Side-chain changes in a minibinder against YceD

The site on YceD, a large ribosomal RNA subunit accumulation protein from Gammaproteobacteria, posed a mixed chemical problem. Leucine, isoleucine, methionine and aromatic side chains lay close to several carboxylates, so a binder had to cover a nonpolar surface while accommodating negative charge.

Target sequence: MQDQLQNQFLVKELAVSGQVFEINSKINKFKELANIVEADLAALDSDELPAMWSESEITGVLKFDLAGTENCFPIMTGNITANIDAVCQRCLEIMKIKIQIEPKLALLELGETIDGYDEFEVWELPELKFRLNEIIEELLIMALPLSTMHNNRSDCKAFTSYKNNKVNKEFTKPFATLRAEMLKNK

Starting binder sequence: SSRSRRVELLEELEEYLEEVKEEIEELRAEVAENGDTNVKAIVILKIQKKKARAIIRVFRRRIRE

Modelled complex:
């Protein structure tokens, strides 16, 4: 199970066979992602870290296949869900967020392009080789929200004076735009 | 094209990062000069700064020029 995330695969072999992977992993298996989450939580002073933040689940299904008719190319489609501890930017309390992504990737050699398949995001892979954990990790990091807040103010444990419109207005908007555009660009 | 959209997103994120850096400097100068302890706003911005840098690093890996 764990070994598959670290295995190096040839994309064409997986695409021809129609390989499907079920993902059952944890934040701590993704070093770069874990470092980002830890840094967010550490901003609150280190003795406030949730004991099990690194054990939060990352799950999903990834399917490899071929797309196209005459000039077939490898694709990866599926879904990934990550449960992450984050910091509410309104009240500075720890909260849980769920990141859900539905990748639709065309897995191509460096410099290759495709025409007429705009639903797929081009993902360049040198020599068409990859490790699952690396793709999963980069997708999740690109989907991270820059600013997270409780949906309702009543869910914020304390109302504080640092909640000002300048911070919420000027710095949270690009995050929402970035996340929405990443989902649409597929 | 998806590459062109990723370049635009990266540019927006880089601009956002610069705005966050500037606001942190303004808040720090305010605290140092007037004794204002808007420390929580600085914490909020530092989280956004670090996260934006990490996301920018991944976007740059995906945009090879």
């Amino acid at each position: 199970m764990q070994d598959q995330l670290q295995n190096q695969f040839l994309v064409k072999e997986l695409a021809v066979s129609g390989q499907v992977f079920e993902i059952n992993s944890k934040i701590n298996k993704f070093k770069e992602l874990a470092n980002i989450v830890e840094a967010d939580l550490a901003a609150l002073d280190s003795d406030e870290l949730p004991a099990m933040w690194s054990e939060s689940e990352i799950t999903g299904v990834l399917k490899f296949d071929l797309a196209g008719t005459e000039n077939c190319f490898p694709i990866m489609t599926g879904n990934i869900t990550a449960n992450i501890d984050a910091v509410c930017q309104r009240c500075l309390e720890i909260m849980k967020i769920k990141i859900q992504i539905e990748p639709k990737l065309a897995l191509l050699e460096l410099g290759e392009t495709i025409d007429g398949y705009d639903e797929f995001e081009v993902w360049e892979l040198p020599e068409l080789k990859f490790r699952l954990n690396e793709i999963i990790e980069e997708l999740l990091i690109m989907a991270l929200p820059l600013s997270t807040m409780h949906n309702n103010r009543s869910d914020c444990k304390a109302f504080t004076s640092y909640k000002n419109n300048k911070v919420n207005k000027e710095f949270t908007k690009p995050f929402a735009t970035l996340r929405a555009e990443m989902l649409k660009n597929k | 094209s998806s590459r062109s959209r990723r370049v635009e997103l990266l540019e927006e994120l880089e601009e956002y990062l610069e705005e966050v850096k500037e606001e942190i400097e303004e808040l720090r100068a305010e605290v140092a000069e007037n004794g204002d302890t808007n420390v929580k706003a600085i914490v909020i911005l530092k989280i956004q700064k670090k996260k934006a840098r990490a996301i920018i690093r991944v976007f740059r890996r995906r945009i090879r020029e």

The 65-residue binder began with two helices at the interface. Helix 2 ran along the target's I36, D40, I141, M142 and L146, while helix 1 reached its E121, F171 and L178. All structures and changes in binding came from computation, and none was measured experimentally. Each mutant was made from, and compared with, the current lead, initially the starting design.

1. K50R left predicted binding essentially unchanged. The helix 2 lysine had only grazed the target's A39, and the longer arginine packed against it. This closer fit brought no evident benefit, and the mutation was set aside.

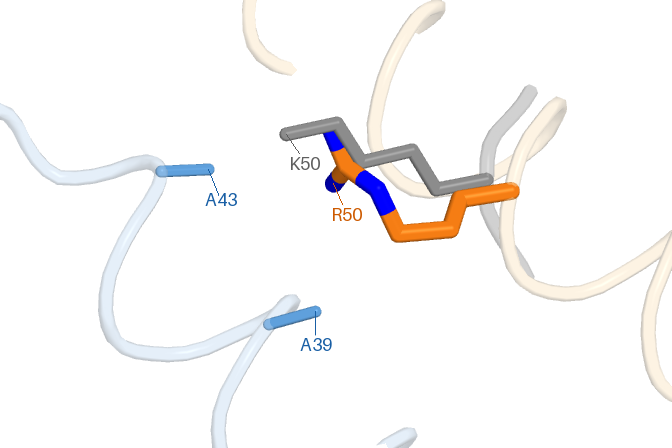
K50R near the target's A39 and A43, with the old side chain gray, the new one orange and target residues blue. In every panel, a dashed line is a polar contact in that particular model; only those that persist from model to model count as bonds in the text.

2. With K51A, predicted binding was much weaker. In helix 2, the lysine had formed a salt bridge with the target's D40, hydrogen-bonded to the P145 backbone and packed on L146. Alanine offered neither charge nor reach, which probably explained why the mutant could not be placed reliably.

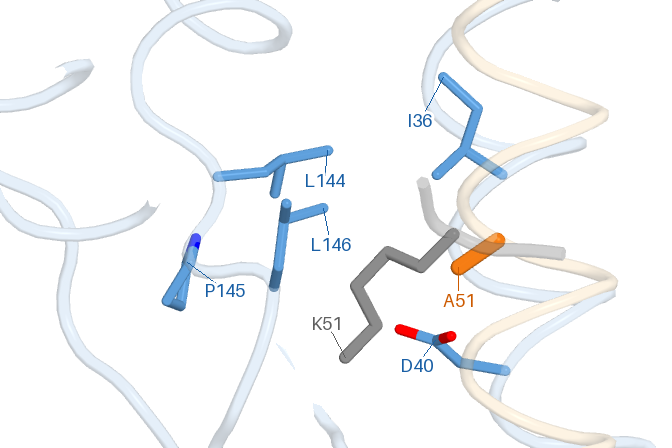
K51A with the target's I36, D40, P145 and L146.

3. A54V also made predicted binding much weaker. The helix 2 alanine had rested on the target's I36, whereas the valine mutant had no dependable pose. A branched side chain may have been too bulky for so close an approach.

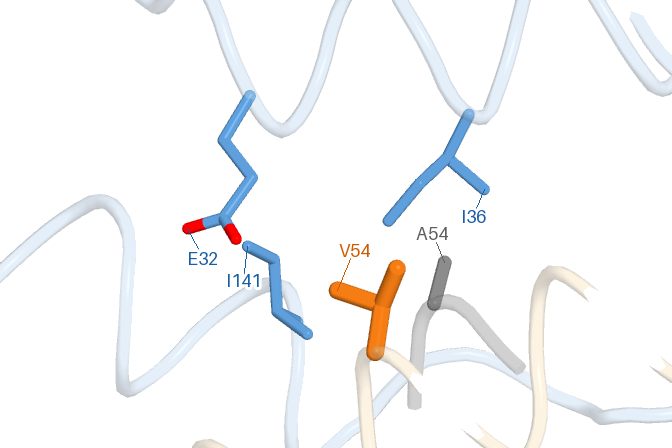
A54V with the target's E32, I36 and I141.

4. Predicted binding was far weaker for K51L, and its placement was again uncertain. Leucine restored nonpolar bulk that alanine lacked, but could not pair with the target's D40 or donate a side-chain hydrogen bond. Both substitutions thus pointed to a need for lysine's charged tip.

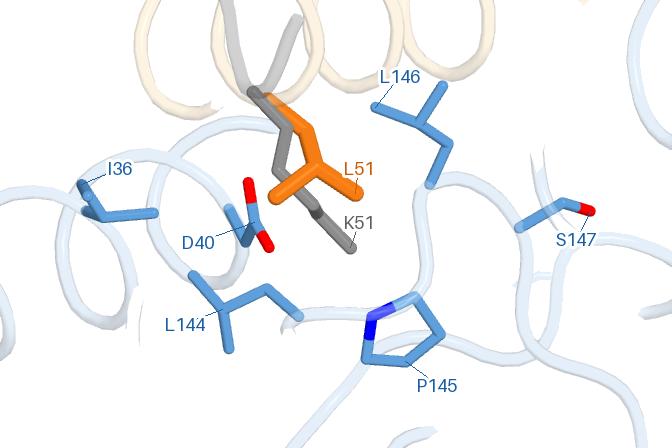
K51L, laid onto the earlier design's pose, with the target's D40, P145 and L146.

5. R62Q gave weaker predicted binding. Near the end of helix 2, arginine had packed on the target's W123, hydrogen-bonded to the E124 backbone and paired with E138. Glutamine kept the W123 packing and added a hydrogen bond there, which apparently did not offset the lost interactions in this design.

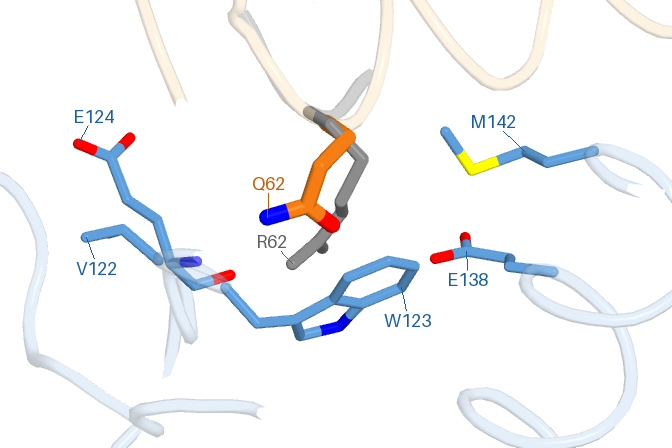
R62Q with the target's W123, E124 and E138.

6. For F59W, predicted binding was weaker. The helix 2 phenylalanine had touched the target's M142 and M182, but tryptophan retained only M142. Binder S2 and L9 also lost their packing, suggesting that the larger ring disturbed the seating of helix 1.

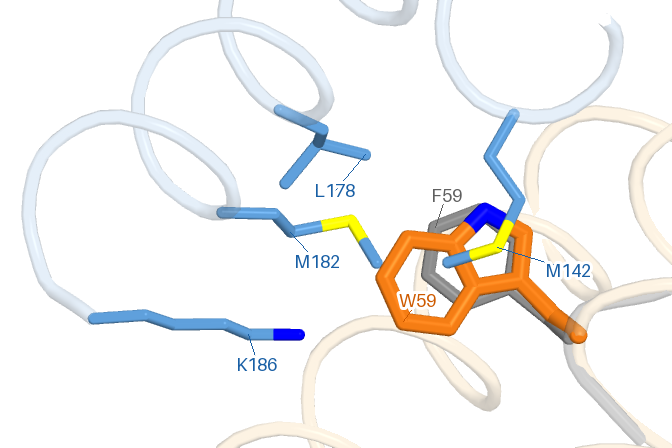
F59W with the target's M142, L178 and M182.

7. L9Q made predicted binding stronger. The helix 1 leucine had packed on the target's L178, while glutamine had no stable partner. The binder shifted, so that its R6 packed on the target's M142, its L13 reached L146 and its E23 paired with R179, although some helix 2 packing was lost. The gain plausibly came from this repositioning, and the mutant became the current lead.

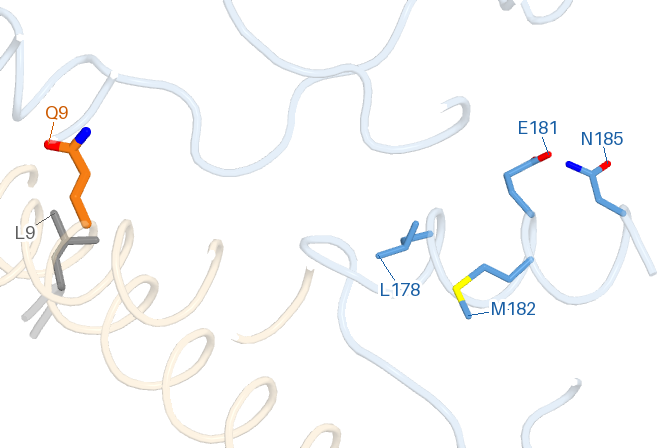
L9Q with the target's L178, E181 and M182.

8. E23A+L27W+K40S produced no clear change in predicted binding. In helix 1, alanine gave up the salt bridge from E23 to the target's R179, and tryptophan found no lasting contact where leucine had brushed R179. In helix 2, serine scarcely reached the target's L92, on which lysine had packed. These contacts seemed dispensable, though opposing effects could have cancelled. The current lead was retained.

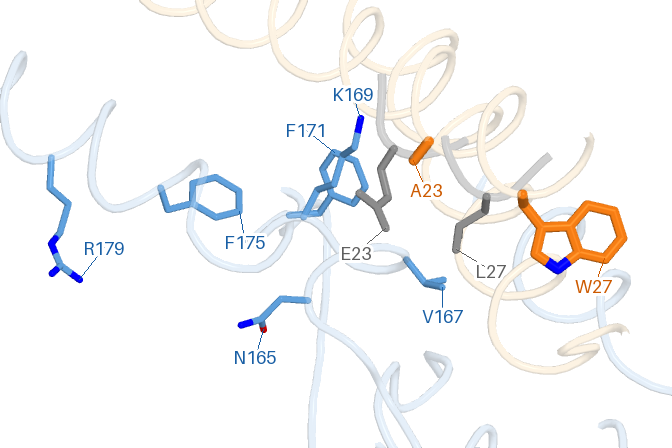
E23A and L27W with the target's V167, F171 and R179.

9. Predicted binding was stronger with K50R+F59L+R62I, all in helix 2. In a shifted pose, R50 packed on the target's I36 and A39 and formed a salt bridge with D40. Binder L59 kept the contact with M142, while I62 stayed on W123 but gave up arginine's contacts with E124, E138 and M142. Binder L27 also reached the target's Y162. No mutation could be credited separately, and K50R alone had been neutral in the starting design. All three were carried forward with L9Q as the current lead.

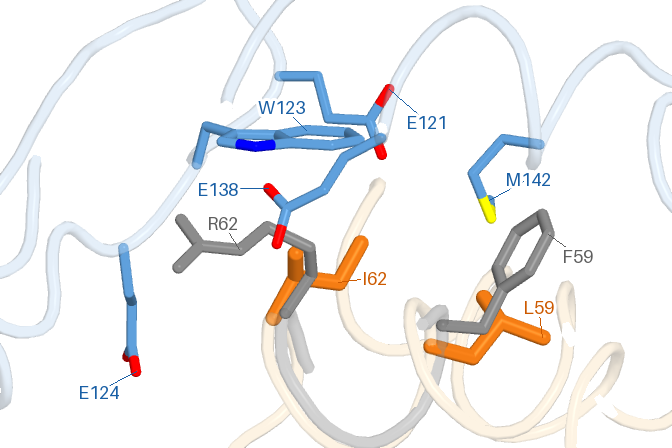
R62I and F59L with the target's W123, E138 and M142.

10. Y16A led to much weaker predicted binding. The helix 1 tyrosine had packed on the target's L146, whereas alanine touched F175 instead. New hydrogen bonds from binder Q48 and K51 did not compensate, suggesting that the ring's coverage of L146 mattered.

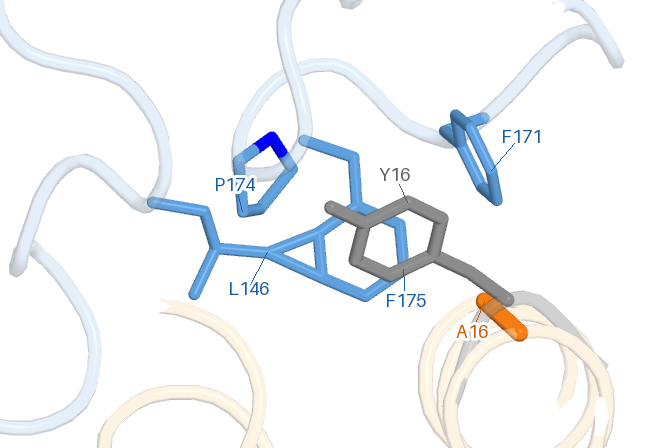
Y16A with the target's L146, F171 and F175.

11. For A41Q+R57L+L59Y, predicted binding was far weaker. Along helix 2, glutamine lost alanine's packing on the target's Y162, leucine removed the salt bridge to E32, and tyrosine remained on M142. The pose also moved. Lost charge pairing or added bulk could have been responsible, but the effects could not be separated.

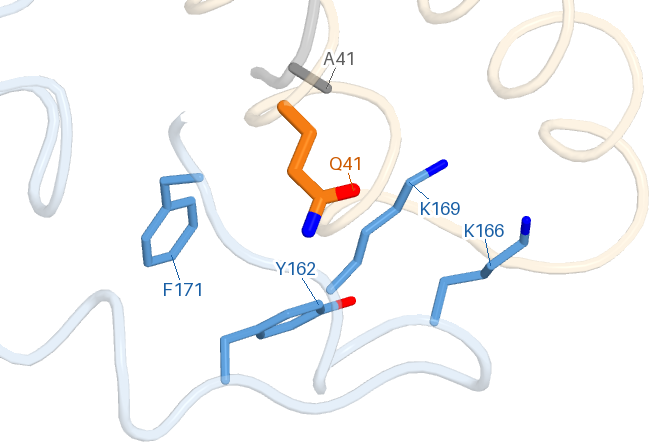
A41Q with the target's Y162, K166 and F171.

12. E12D made little difference to predicted binding and was not kept. The helix 1 glutamate had only skimmed the target's L178, and the shorter aspartate had no consistent partner. The position appeared peripheral, even though the pose shifted and binder L27 left the target's Y162.

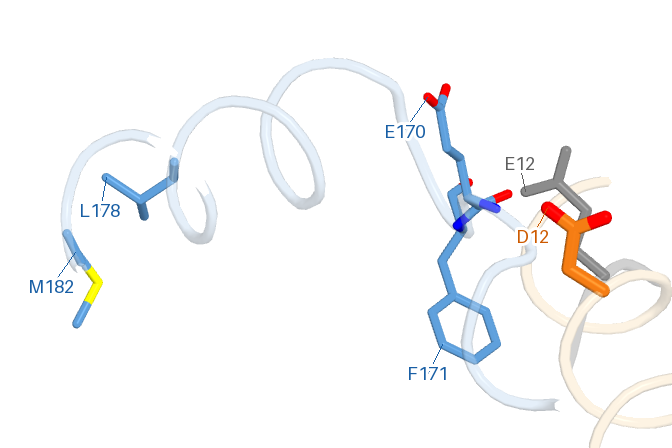
E12D with the target's F171, L178 and M182.

13. Predicted binding became weaker with Y16W. Tryptophan preserved tyrosine's packing on the target's L146 and added F175, so the contacts did not explain the decline. Taken with Y16A, the result suggested that tyrosine's size or hydroxyl suited this position.

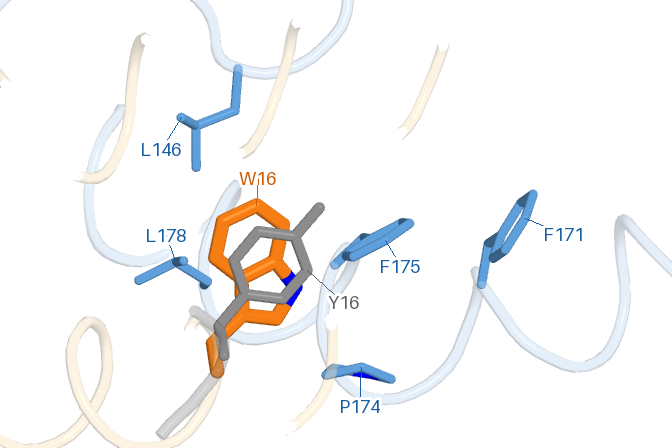
Y16W with the target's L146, P174 and F175.

14. L13I resulted in weaker predicted binding. This helix 1 side chain moved from the target's F175 to L146 as the pose changed, and binder L27 and A41 both lost the target's Y162. Branching closer to the backbone may have altered how the helix settled.

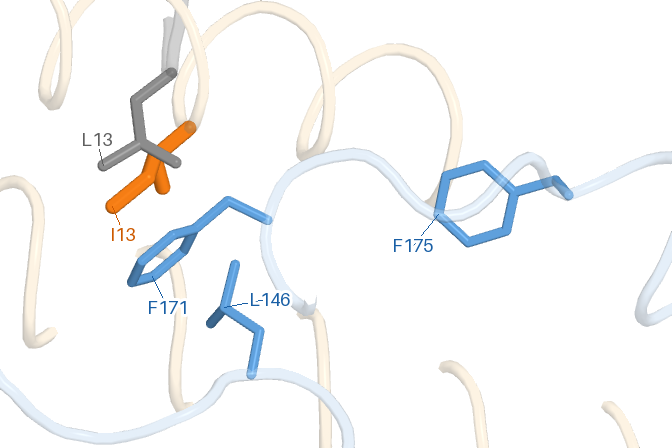
L13I with the target's L146, F171 and F175.

15. With Q9A, predicted binding was weaker. In the current lead, glutamine had come to pack on the target's M182. Alanine lay against T172 and P174 instead, and binder R6 left the target's M142. Since glutamine had also outperformed leucine, a long polar side chain seemed to favor a better placement of helix 1.

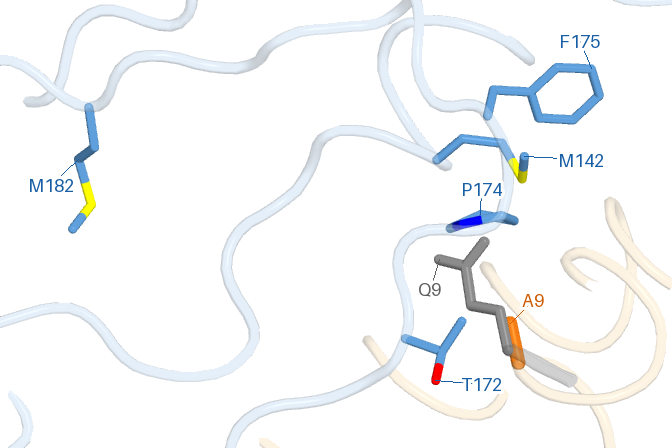
Q9A with the target's T172, P174 and M182.

16. E8L left predicted binding about level and was not adopted. The helix 1 glutamate had lain at the fringe of the target's M182, and leucine made no persistent contact. Its nonpolar surface presumably had nothing to cover.

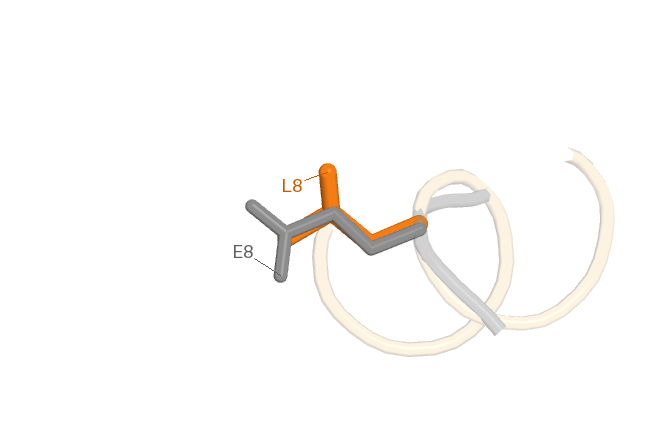
E8L, with no target residue close enough to be drawn.

17. Predicted binding held steady with R57K. Lysine preserved the salt bridge from helix 2 to the target's E32, suggesting that either positive side chain could serve. The current lead kept arginine.

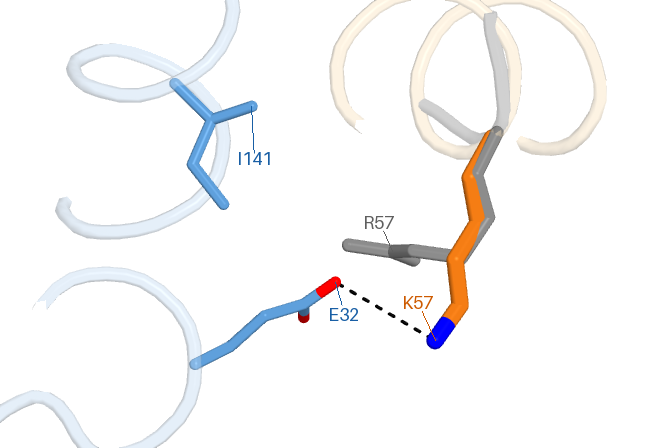
R57K with the target's E32 and I141.

18. V58R made predicted binding much weaker. The helix 2 valine had nestled among the target's W123, E138, I141 and M142. Arginine formed salt bridges with E32 and E138 but lost W123 and M142, while the pose shifted and binder R57 lost its pairing with E32. The new charge pairs apparently could not replace compact nonpolar packing.

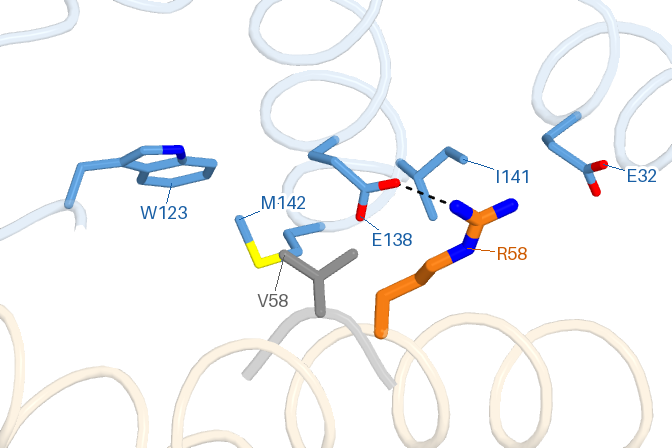
V58R with the target's E32, W123, E138, I141 and M142.

The best design overall was mutant 9, carrying L9Q+K50R+F59L+R62I. Its predicted binding was much stronger than that of the starting design, and its interface was modelled with confidence.

Final binder sequence: SSRSRRVEQLEELEEYLEEVKEEIEELRAEVAENGDTNVKAIVILKIQKRKARAIIRVLRRIIRE

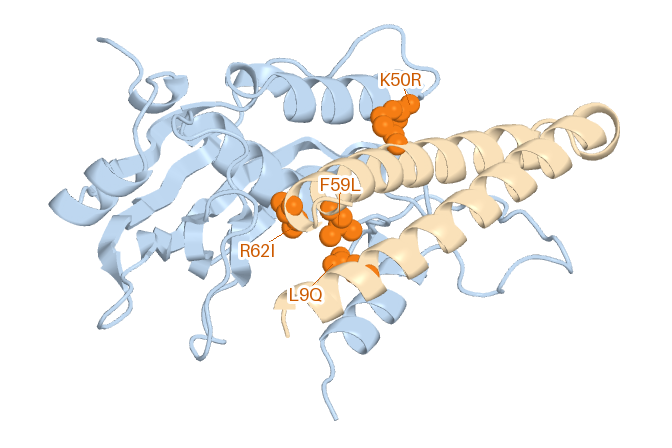
The final complex, with the target pale blue, the binder pale orange and side chains that differ from the start as orange spheres.

The predictions favored a compact nonpolar face on helix 2, flanked by positive charge. Binder K51 needed to remain able to pair with the target's D40, joined in the final design by R50. Arginine or lysine at binder position 57 suited the target's E32, and binder R61 paired with E138. Between these charges, alanine was preferred at binder position 54 and valine at 58, with I55, L59 and I62 completing the cover of the target's I141, M142 and W123. The last two were supported only in combination with R50.

On helix 1, the predictions favored glutamine at position 9 by the target's M182, leucine at 13 against F175 and tyrosine at 16 against L146, while positions 8 and 12 tolerated the changes tried. The changes to avoid were removing the charge at binder position 51, enlarging 54, placing arginine at 58 or tryptophan at 59, and replacing Y16 with a much smaller or larger residue. Extra salt bridges or hydrogen bonds did not improve predicted binding when this central packing was disturbed.